# A minibinder on the edge of a DUF1259 sheet

## The starting design

The starting design is a 66-residue minibinder that lies along an exposed strand of its target, a DUF1259 domain-containing protein from Planomicrobium sp. CPCC 101110.

Target sequence: MDVYTMNQMETIAEKVTFLLKANMILCEEKCILKKKRTISIHDGHVCINCQLNHHMSFERLQENGFAFNQAEILLLPEEFPTFAYALQDHQLPFPSTYRQSQGNHPHLIVFFIESIEPPDQFAERLSTALHTLEQCSTSHLS

Starting binder sequence: QQFDFKLKKDDEKKLKRLLRALIEIKERAKDDGGGTVTININFDFFGDDNIRIFDLIIDLIRELRR

Predicted complex (target, then binder):
Amino acid sequence: MDVYTMNQMETIAEKVTFLLKANMILCEEKCILKKKRTISIHDGHVCINCQLNHHMSFERLQENGFAFNQAEILLLPEEFPTFAYALQDHQLPFPSTYRQSQGNHPHLIVFFIESIEPPDQFAERLSTALHTLEQCSTSHLS
Amino acid sequence: QQFDFKLKKDDEKKLKRLLRALIEIKERAKDDGGGTVTININFDFFGDDNIRIFDLIIDLIRELRR
């Protein structure tokens, strides 16, 4: 990786980190981001606050600004329709390389997405969808 | 009363201690009827294990009788 591409990587990583309000780990070829996801469980007089993480990354940043992006998003089943709609209805359309999948878990949906596009465009679209999850900064199970 | 746990990958002893504490707290809250108990669990690792542990915690809390 040459100096031009390395400086470009640092600039984009800072922008993506800001857009996602996440914690970043930058390696030579990959940027890894963690964003806290808090899920509260209420059962009578007991409140359990589970602090999990969404995960995002991009790698193989090219001089034209394209990279391979991935995200692993934690959703409660009731959050999925609104999140998915916001992601799909964004002004920045999905690139043809966009792929998604989800995992079946008893209490959570793990939503996986990937694409080849500029990481800041990936992050803008994702940030808008993630805002649908911010109701007083926590989600609740009962 | 507040309890804080930070879970790391492959920390079986801490997980067992957390589960035992949850059982005791749930039983005490059922009997006491007064105070609120807050438990904070920070998952500090990647992979499917954190989801599996999260599911186990929910199942445990809901299966304990009230």

The binder's strand 2 extends the target's sheet, with Val37, Ile39, Ile41 and Phe43 making backbone hydrogen bonds along target His45 to Asn53. The binder's helix 2 sets Ile51, Phe54 and Ile58 against a largely hydrophobic surface that includes target Leu52, Leu74, Leu108 and Leu141. Around the edges, binder Lys26 forms a salt bridge with target Asp43, and binder Asp44 with target Lys34.

All structures and effects here come from comparing computed models, and none is measured. Every mutation is in the binder and is made on the best design so far.

## Polar side chains on helix 2

What happens when Asn50 is changed to Asp?

Result: predicted binding is reduced. Asn50 rests against target Leu52, whereas Asp hardly reaches it. The two side chains are nearly the same size, so charge is the likely problem: a carboxylate is costly to strip of water beside a leucine. New contacts from binder Arg65 to target Leu141 and Ser142 do not compensate.

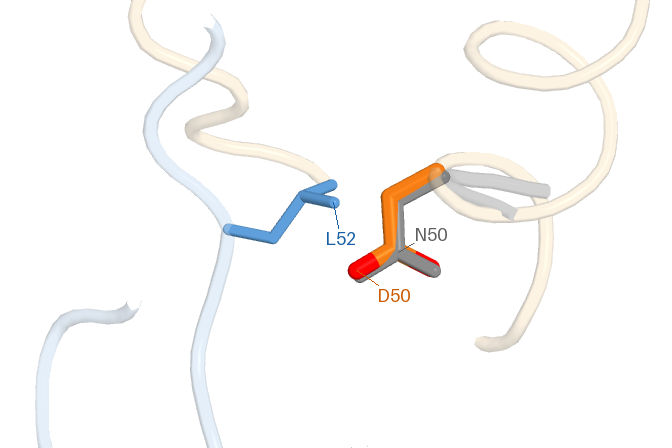
Asn50 to Asp beside target Leu52, with the old side chain gray, the new one orange and target residues blue. These views use one predicted model apiece and draw its polar contacts as dashes; the text counts only contacts that most of the models share.

How does the design respond to mutating Asp59 to Gly?

Result: predicted binding is sharply reduced. Asp59 hydrogen bonds to target His107, and glycine has no side chain to do so. Glycine also tends to destabilize helices, which may explain why the effect travels: binder Phe43 loses contacts with target Cys50, Gln51 and Asn53.

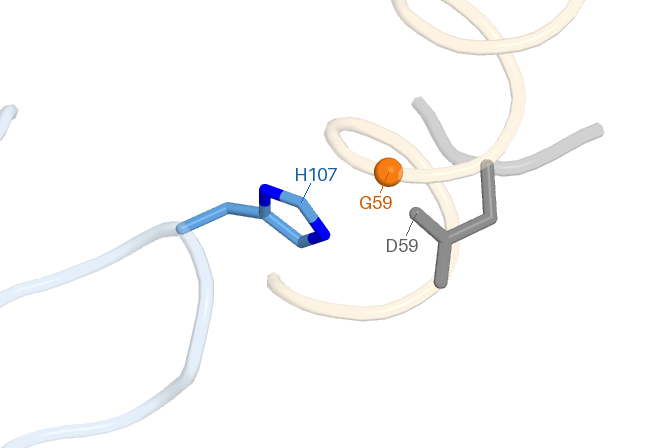
Asp59 to Gly, with target His107.

## Strand 2 and the loops

What follows from combining Gly34 to Leu, Asn40 to His, Asp44 to Gly and Arg66 to Phe?

Result: predicted binding is greatly reduced, and the binder can no longer be placed reliably. Beforehand, Asn40 hydrogen bonds to target Asn49 and Asp44 pairs with target Lys34, while Gly34 and Arg66 have no stable partner. Disturbing those polar links is a plausible cause, but the mutations cannot be judged separately.

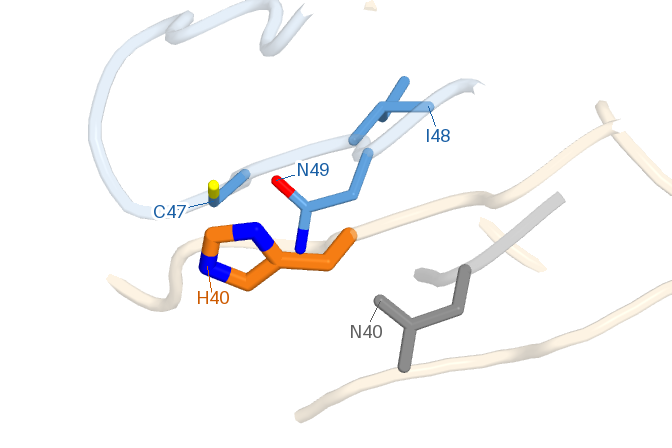
Asn40 to His, overlaid on the earlier design's pose, with target Cys47, Ile48 and Asn49.

What does Asp44 to Asn do by itself?

Result: it leaves predicted binding reduced. The salt bridge to target Lys34 disappears, and Asn finds no lasting contact, although binder Lys26 and Phe54 gain some elsewhere. Since the amide keeps the shape of Asp, this loop position probably depends on the negative charge.

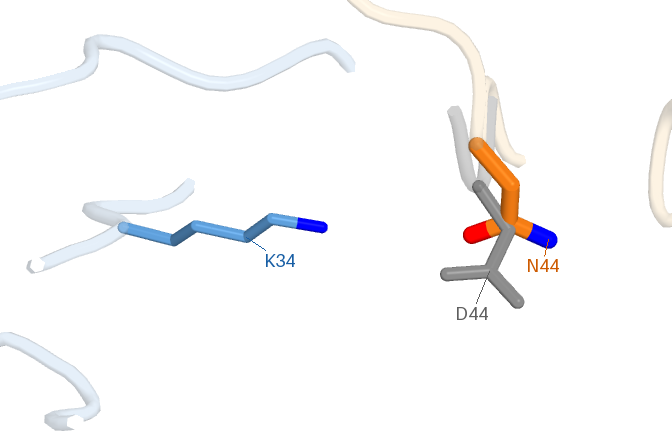
Asp44 to Asn, with target Lys34.

Where do Ile39 to Met, Asn42 to Gln, Phe46 to Tyr and Ile61 to Pro take the design?

Result: to greatly reduced predicted binding, with no dependable docked position. In the starting design, binder Ile39 and Ile61 both touch target Ile48, Phe46 lies against target Lys34 and His55, and Asn42 grazes target Gln51. Proline is a natural suspect because it breaks a helix's hydrogen bonding, but this design does not isolate it.

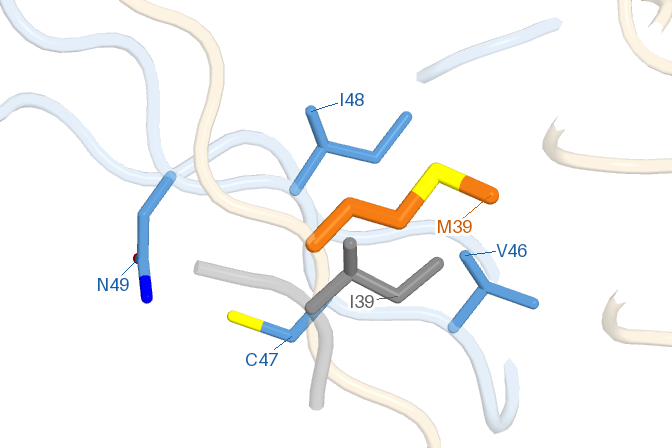
Ile39 to Met, with target Val46, Cys47, Ile48 and Asn49.

What is the effect of one added hydroxyl, Phe43 to Tyr?

Result: predicted binding is strongly reduced, and the binder's placement becomes uncertain. Phe43 sits against target Cys50, Gln51 and Leu52 while its backbone bonds to target Gln51 and Asn53. The hydroxyl may find neither room nor a polar partner there, which could unsettle both packing and strand pairing.

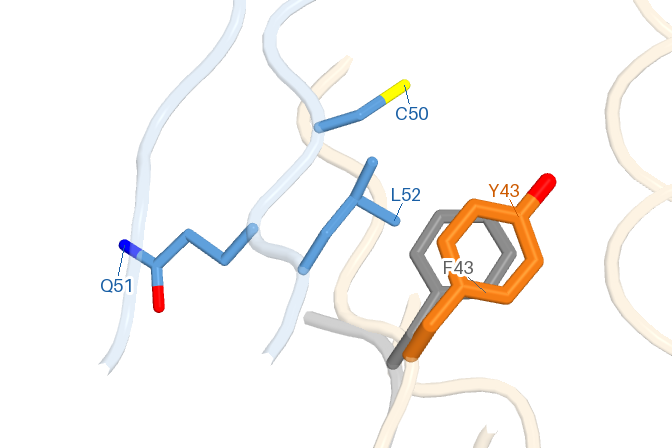
Phe43 to Tyr, with target Cys50, Gln51 and Leu52.

## The helices and their neighbors

What comes of enlarging Ala29 to Leu in helix 1?

Result: predicted binding is reduced. Ala29 only brushes target Val46, while Leu reaches target His45. Meanwhile, target Leu141 loses binder Phe54 and gains Ile61 and Arg65. The extra bulk may shift how the helices sit, though the contacts offer no clear explanation.

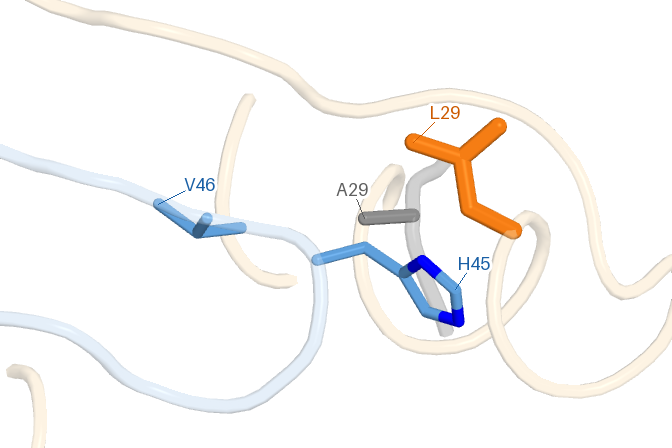
Ala29 to Leu, with target His45 and Val46.

How does Asp55 to Arg compare?

Result: here predicted binding is reduced. Asp55 nestles against target Pro106 and His107 and hydrogen bonds to the His107 backbone. Arg leans on target His105 instead, and binder Phe43 and Asn50 lose contacts as others form around Asp44 and Gly47. A long, positive side chain may fit poorly beside this histidine-rich loop.

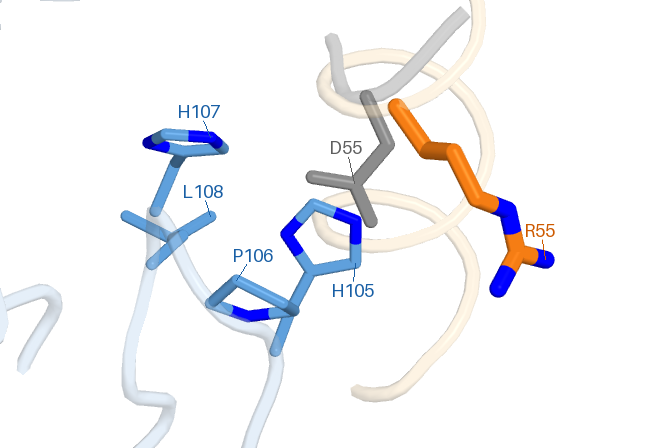
Asp55 to Arg, with target His105, Pro106, His107 and Leu108.

What if Gly35 to Gln, Ile41 to Gln, Asn50 to Leu and Asp55 to Phe arrive together?

Result: predicted binding is heavily reduced, and no trustworthy arrangement emerges. Binder Ile41, which touches target Ile48, turns polar, while the polar residues beside target Leu52 and His107 turn hydrophobic. Gly35 has little contact to lose. A polar group amid the strand's hydrophobic packing could be costly, but the cause remains unresolved.

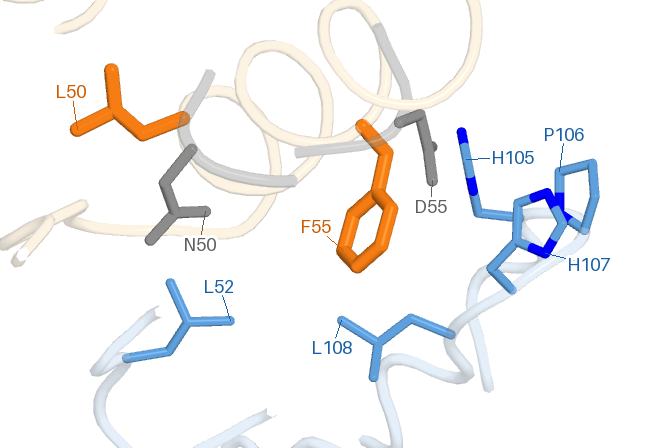
Asp55 to Phe and Asn50 to Leu, with target Leu52, His105, Pro106, His107 and Leu108.

And what about Ile25 to Met, Phe54 to Met, Asp55 to Ile and Ile58 to Val?

Result: predicted binding is essentially unchanged, so the starting design stays the best design so far. Binder Met25 lets go of target Val46. Met54 keeps target Ile39, Cys50 and Leu108, trading Leu52 and Leu141 for Leu74, and Val58 retains only target His107. Ile55 moves to target His105, as Arg did, so Asp55's original contacts are dispensable in this combination. New contacts, including binder Asp59 bonding to target His105, may offset the losses.

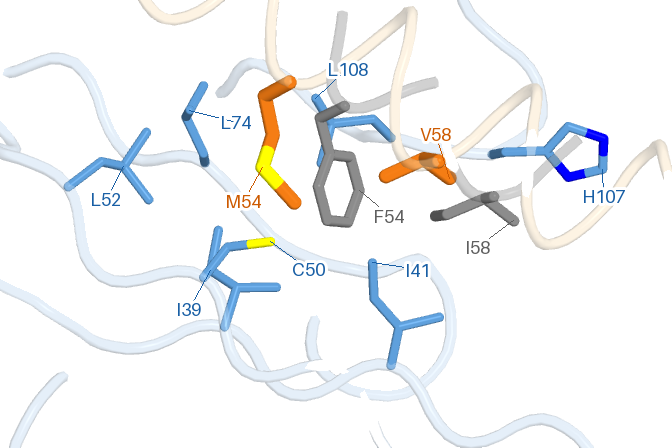
Phe54 to Met and Ile58 to Val, with target Ile39, Ile41, Cys50, Leu52, Leu74, His107 and Leu108.

## From strand 2 into helix 2

How does the strand take Val37 to His, Ile39 to Leu, Ile41 to Leu and Asn42 to Asp?

Result: predicted binding is greatly reduced. Yet the backbone pairing persists, both leucines touch target Ile48, and Asp42 settles against target Gln51. Farther along, binder Phe43, Asn50 and Ile51 lose contact with target Gln51, Leu52 and Leu74, respectively. Replacing beta-branched residues, which favor strands, may contribute, since the contacts alone hardly account for so large a drop.

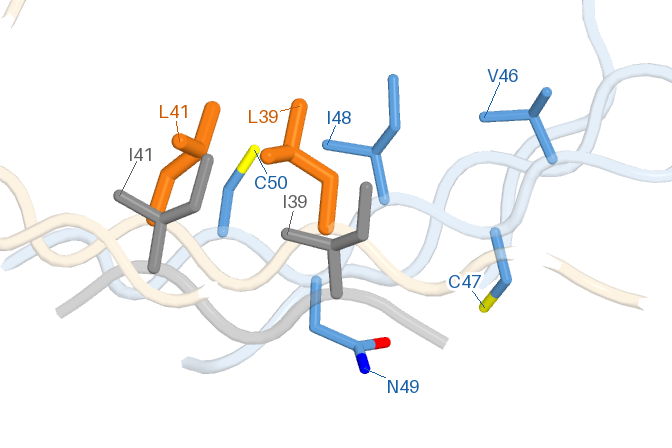
Ile41 to Leu and Ile39 to Leu, with target Val46, Cys47, Ile48, Asn49 and Cys50.

What does lengthening Asn50 to Gln do?

Result: predicted binding is improved, and this becomes the best design so far. Where Asn rests on target Leu52, Gln hydrogen bonds to the backbone of target Asn53. Binder Phe45 also gains a backbone bond to target Asn53, and Asn42 bonds to target Lys36. The extra methylene seems to supply the reach that Asn and Asp lack, while keeping the side chain neutral.

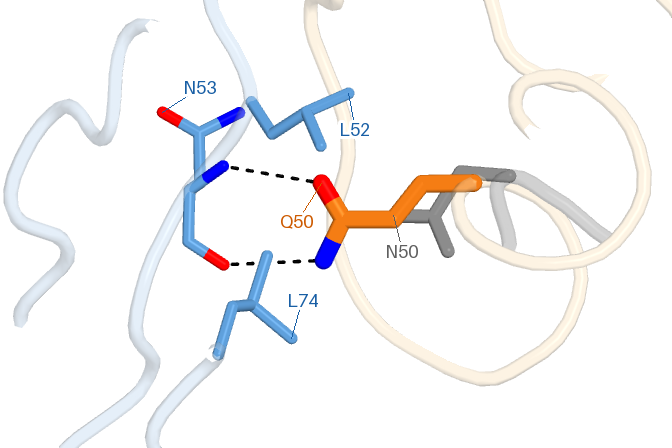
Asn50 to Gln, with target Leu52, Asn53 and Leu74.

With Gln50 in place, what follows from Ile41 to Met, Asn42 to Phe, Asp44 to Lys and Ile57 to Lys?

Result: predicted binding is severely reduced, and the models give no reliable complex. Phe42 cannot make Asn's bond to target Lys36, and Lys44 brings a like charge toward target Lys34. Binder Met41 alters the side chain next to target Ile48, while Lys57 puts a charge near the same hydrophobic surface. Any of these could contribute.

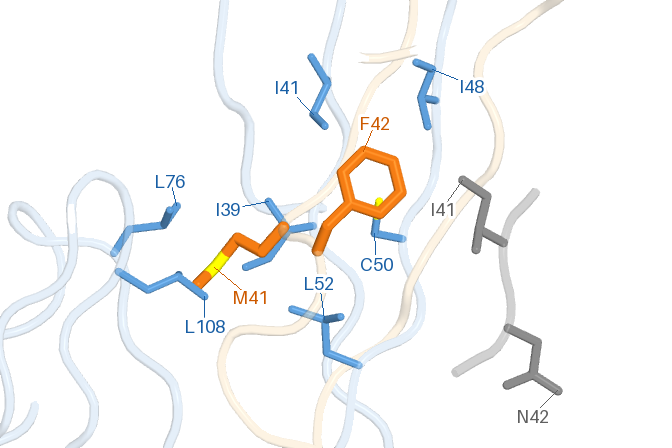
Ile41 to Met and Asn42 to Phe, overlaid on the earlier design's pose, with target Ile39, Ile41, Ile48, Cys50, Leu52, Leu76 and Leu108.

What happens when loop residue Gly47 becomes Val?

Result: predicted binding is sharply reduced. Gly47 scarcely meets target Glu72, while Val contacts target His55, Glu72 and Val110. However, binder Phe45 loses its bond to target Asn53, Phe46 leaves target His55, and Phe54 leaves target Leu52. The loop probably needs glycine's small size or backbone freedom to seat its neighbors.

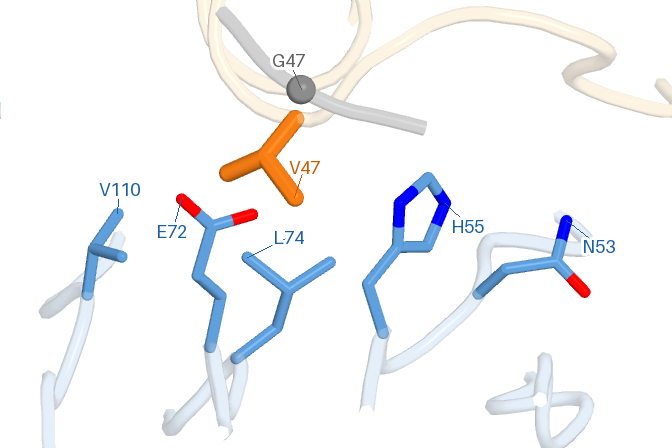
Gly47 to Val, with target Asn53, His55, Glu72, Leu74 and Val110.

How does the design fare with Ile51 to Phe?

Result: predicted binding is about unchanged, and Ile51 is kept. The ring preserves contact with target Leu74, His105 and Val110 and adds Glu72, while binder Leu22 loses target Ile48. This site appears to accept either hydrophobic shape without rewarding the extra size.

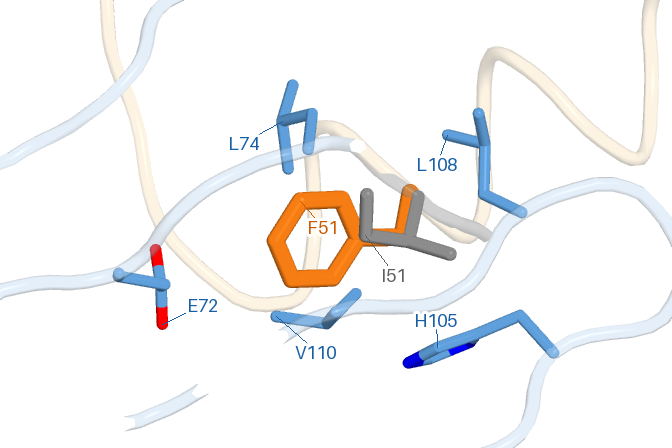
Ile51 to Phe, with target Glu72, Leu74, His105, Leu108 and Val110.

## Along the sheet edge

What is the combined effect of Gly35 to Glu, Ile39 to Val, Phe43 to Ile and Ile61 to Val?

Result: predicted binding is improved, and all four mutations join Gln50 in the best design so far. Binder Val39 keeps its backbone pairing and its contact with target Ile48. Ile43 keeps its backbone bonds and target Leu52 but gives up packing against Cys50 and Gln51; binder Ile41 and Ile57 now reach target Cys50. Val61 adds target Leu141, and Glu35, like Gly, only skims target His45. Smaller, beta-branched side chains may let the surfaces settle together, though no single mutation can be credited.

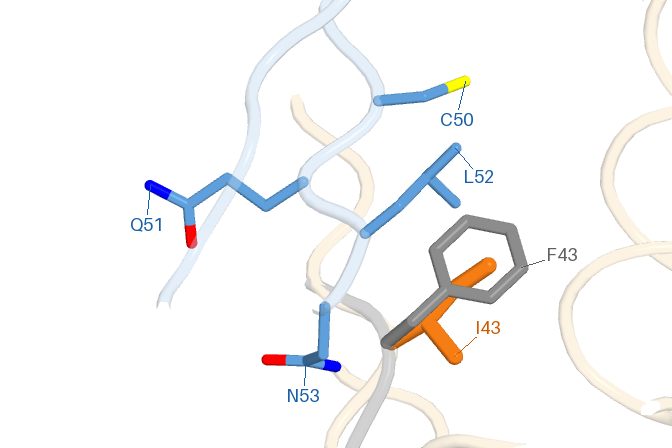
Phe43 to Ile, with target Cys50, Gln51, Leu52 and Asn53.

What does changing Phe45 to Leu bring?

Result: predicted binding is reduced. The backbone hydrogen bond to target Asn53 gives way to faint contact with Asn53 and His55. Binder Asn42 also loses target Lys36, and Phe46 loses target Ile32. Since Leu has the same backbone atoms, the ring probably helps by holding the loop in shape.

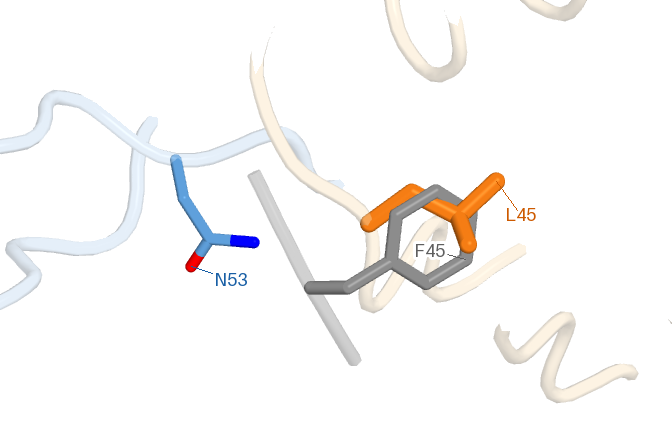
Phe45 to Leu, with target Asn53.

## What this target wants

The best design overall carries Gly35 to Glu, Ile39 to Val, Phe43 to Ile, Asn50 to Gln and Ile61 to Val. Its predicted binding is greatly improved over the start, and its interface is modelled with confidence.

Final binder sequence: QQFDFKLKKDDEKKLKRLLRALIEIKERAKDDGGETVTVNINIDFFGDDQIRIFDLIIDLVRELRR

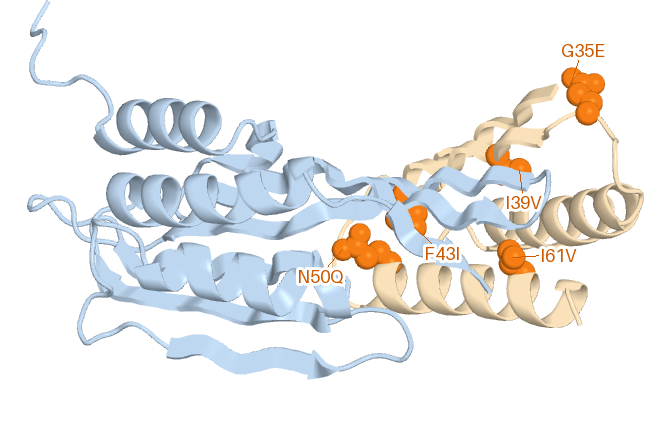
The final complex, with the target pale blue, the binder pale orange and side chains that differ from the start as orange spheres.

The predictions favor a binder strand paired along target His45 to Asn53, with beta-branched hydrophobic residues at binder positions 37, 39, 41 and 43. In the following loop, they favor Asp44 opposite target Lys34, an aromatic Phe45 and a glycine at 47. On helix 2, they favor Gln50 reaching the backbone of target Asn53 and Asp59 bonding to target His107. Binder positions 51, 54, 58 and 61 cover the target's hydrophobic surface and appear to allow some variety in nonpolar size.

The models argue against Tyr at binder position 43, loss of the charge at 44, Asp at 50, Arg at 55 and Gly at 59. They also discourage added bulk at 29 and 47, where the new side chain gains contacts but predicted binding falls.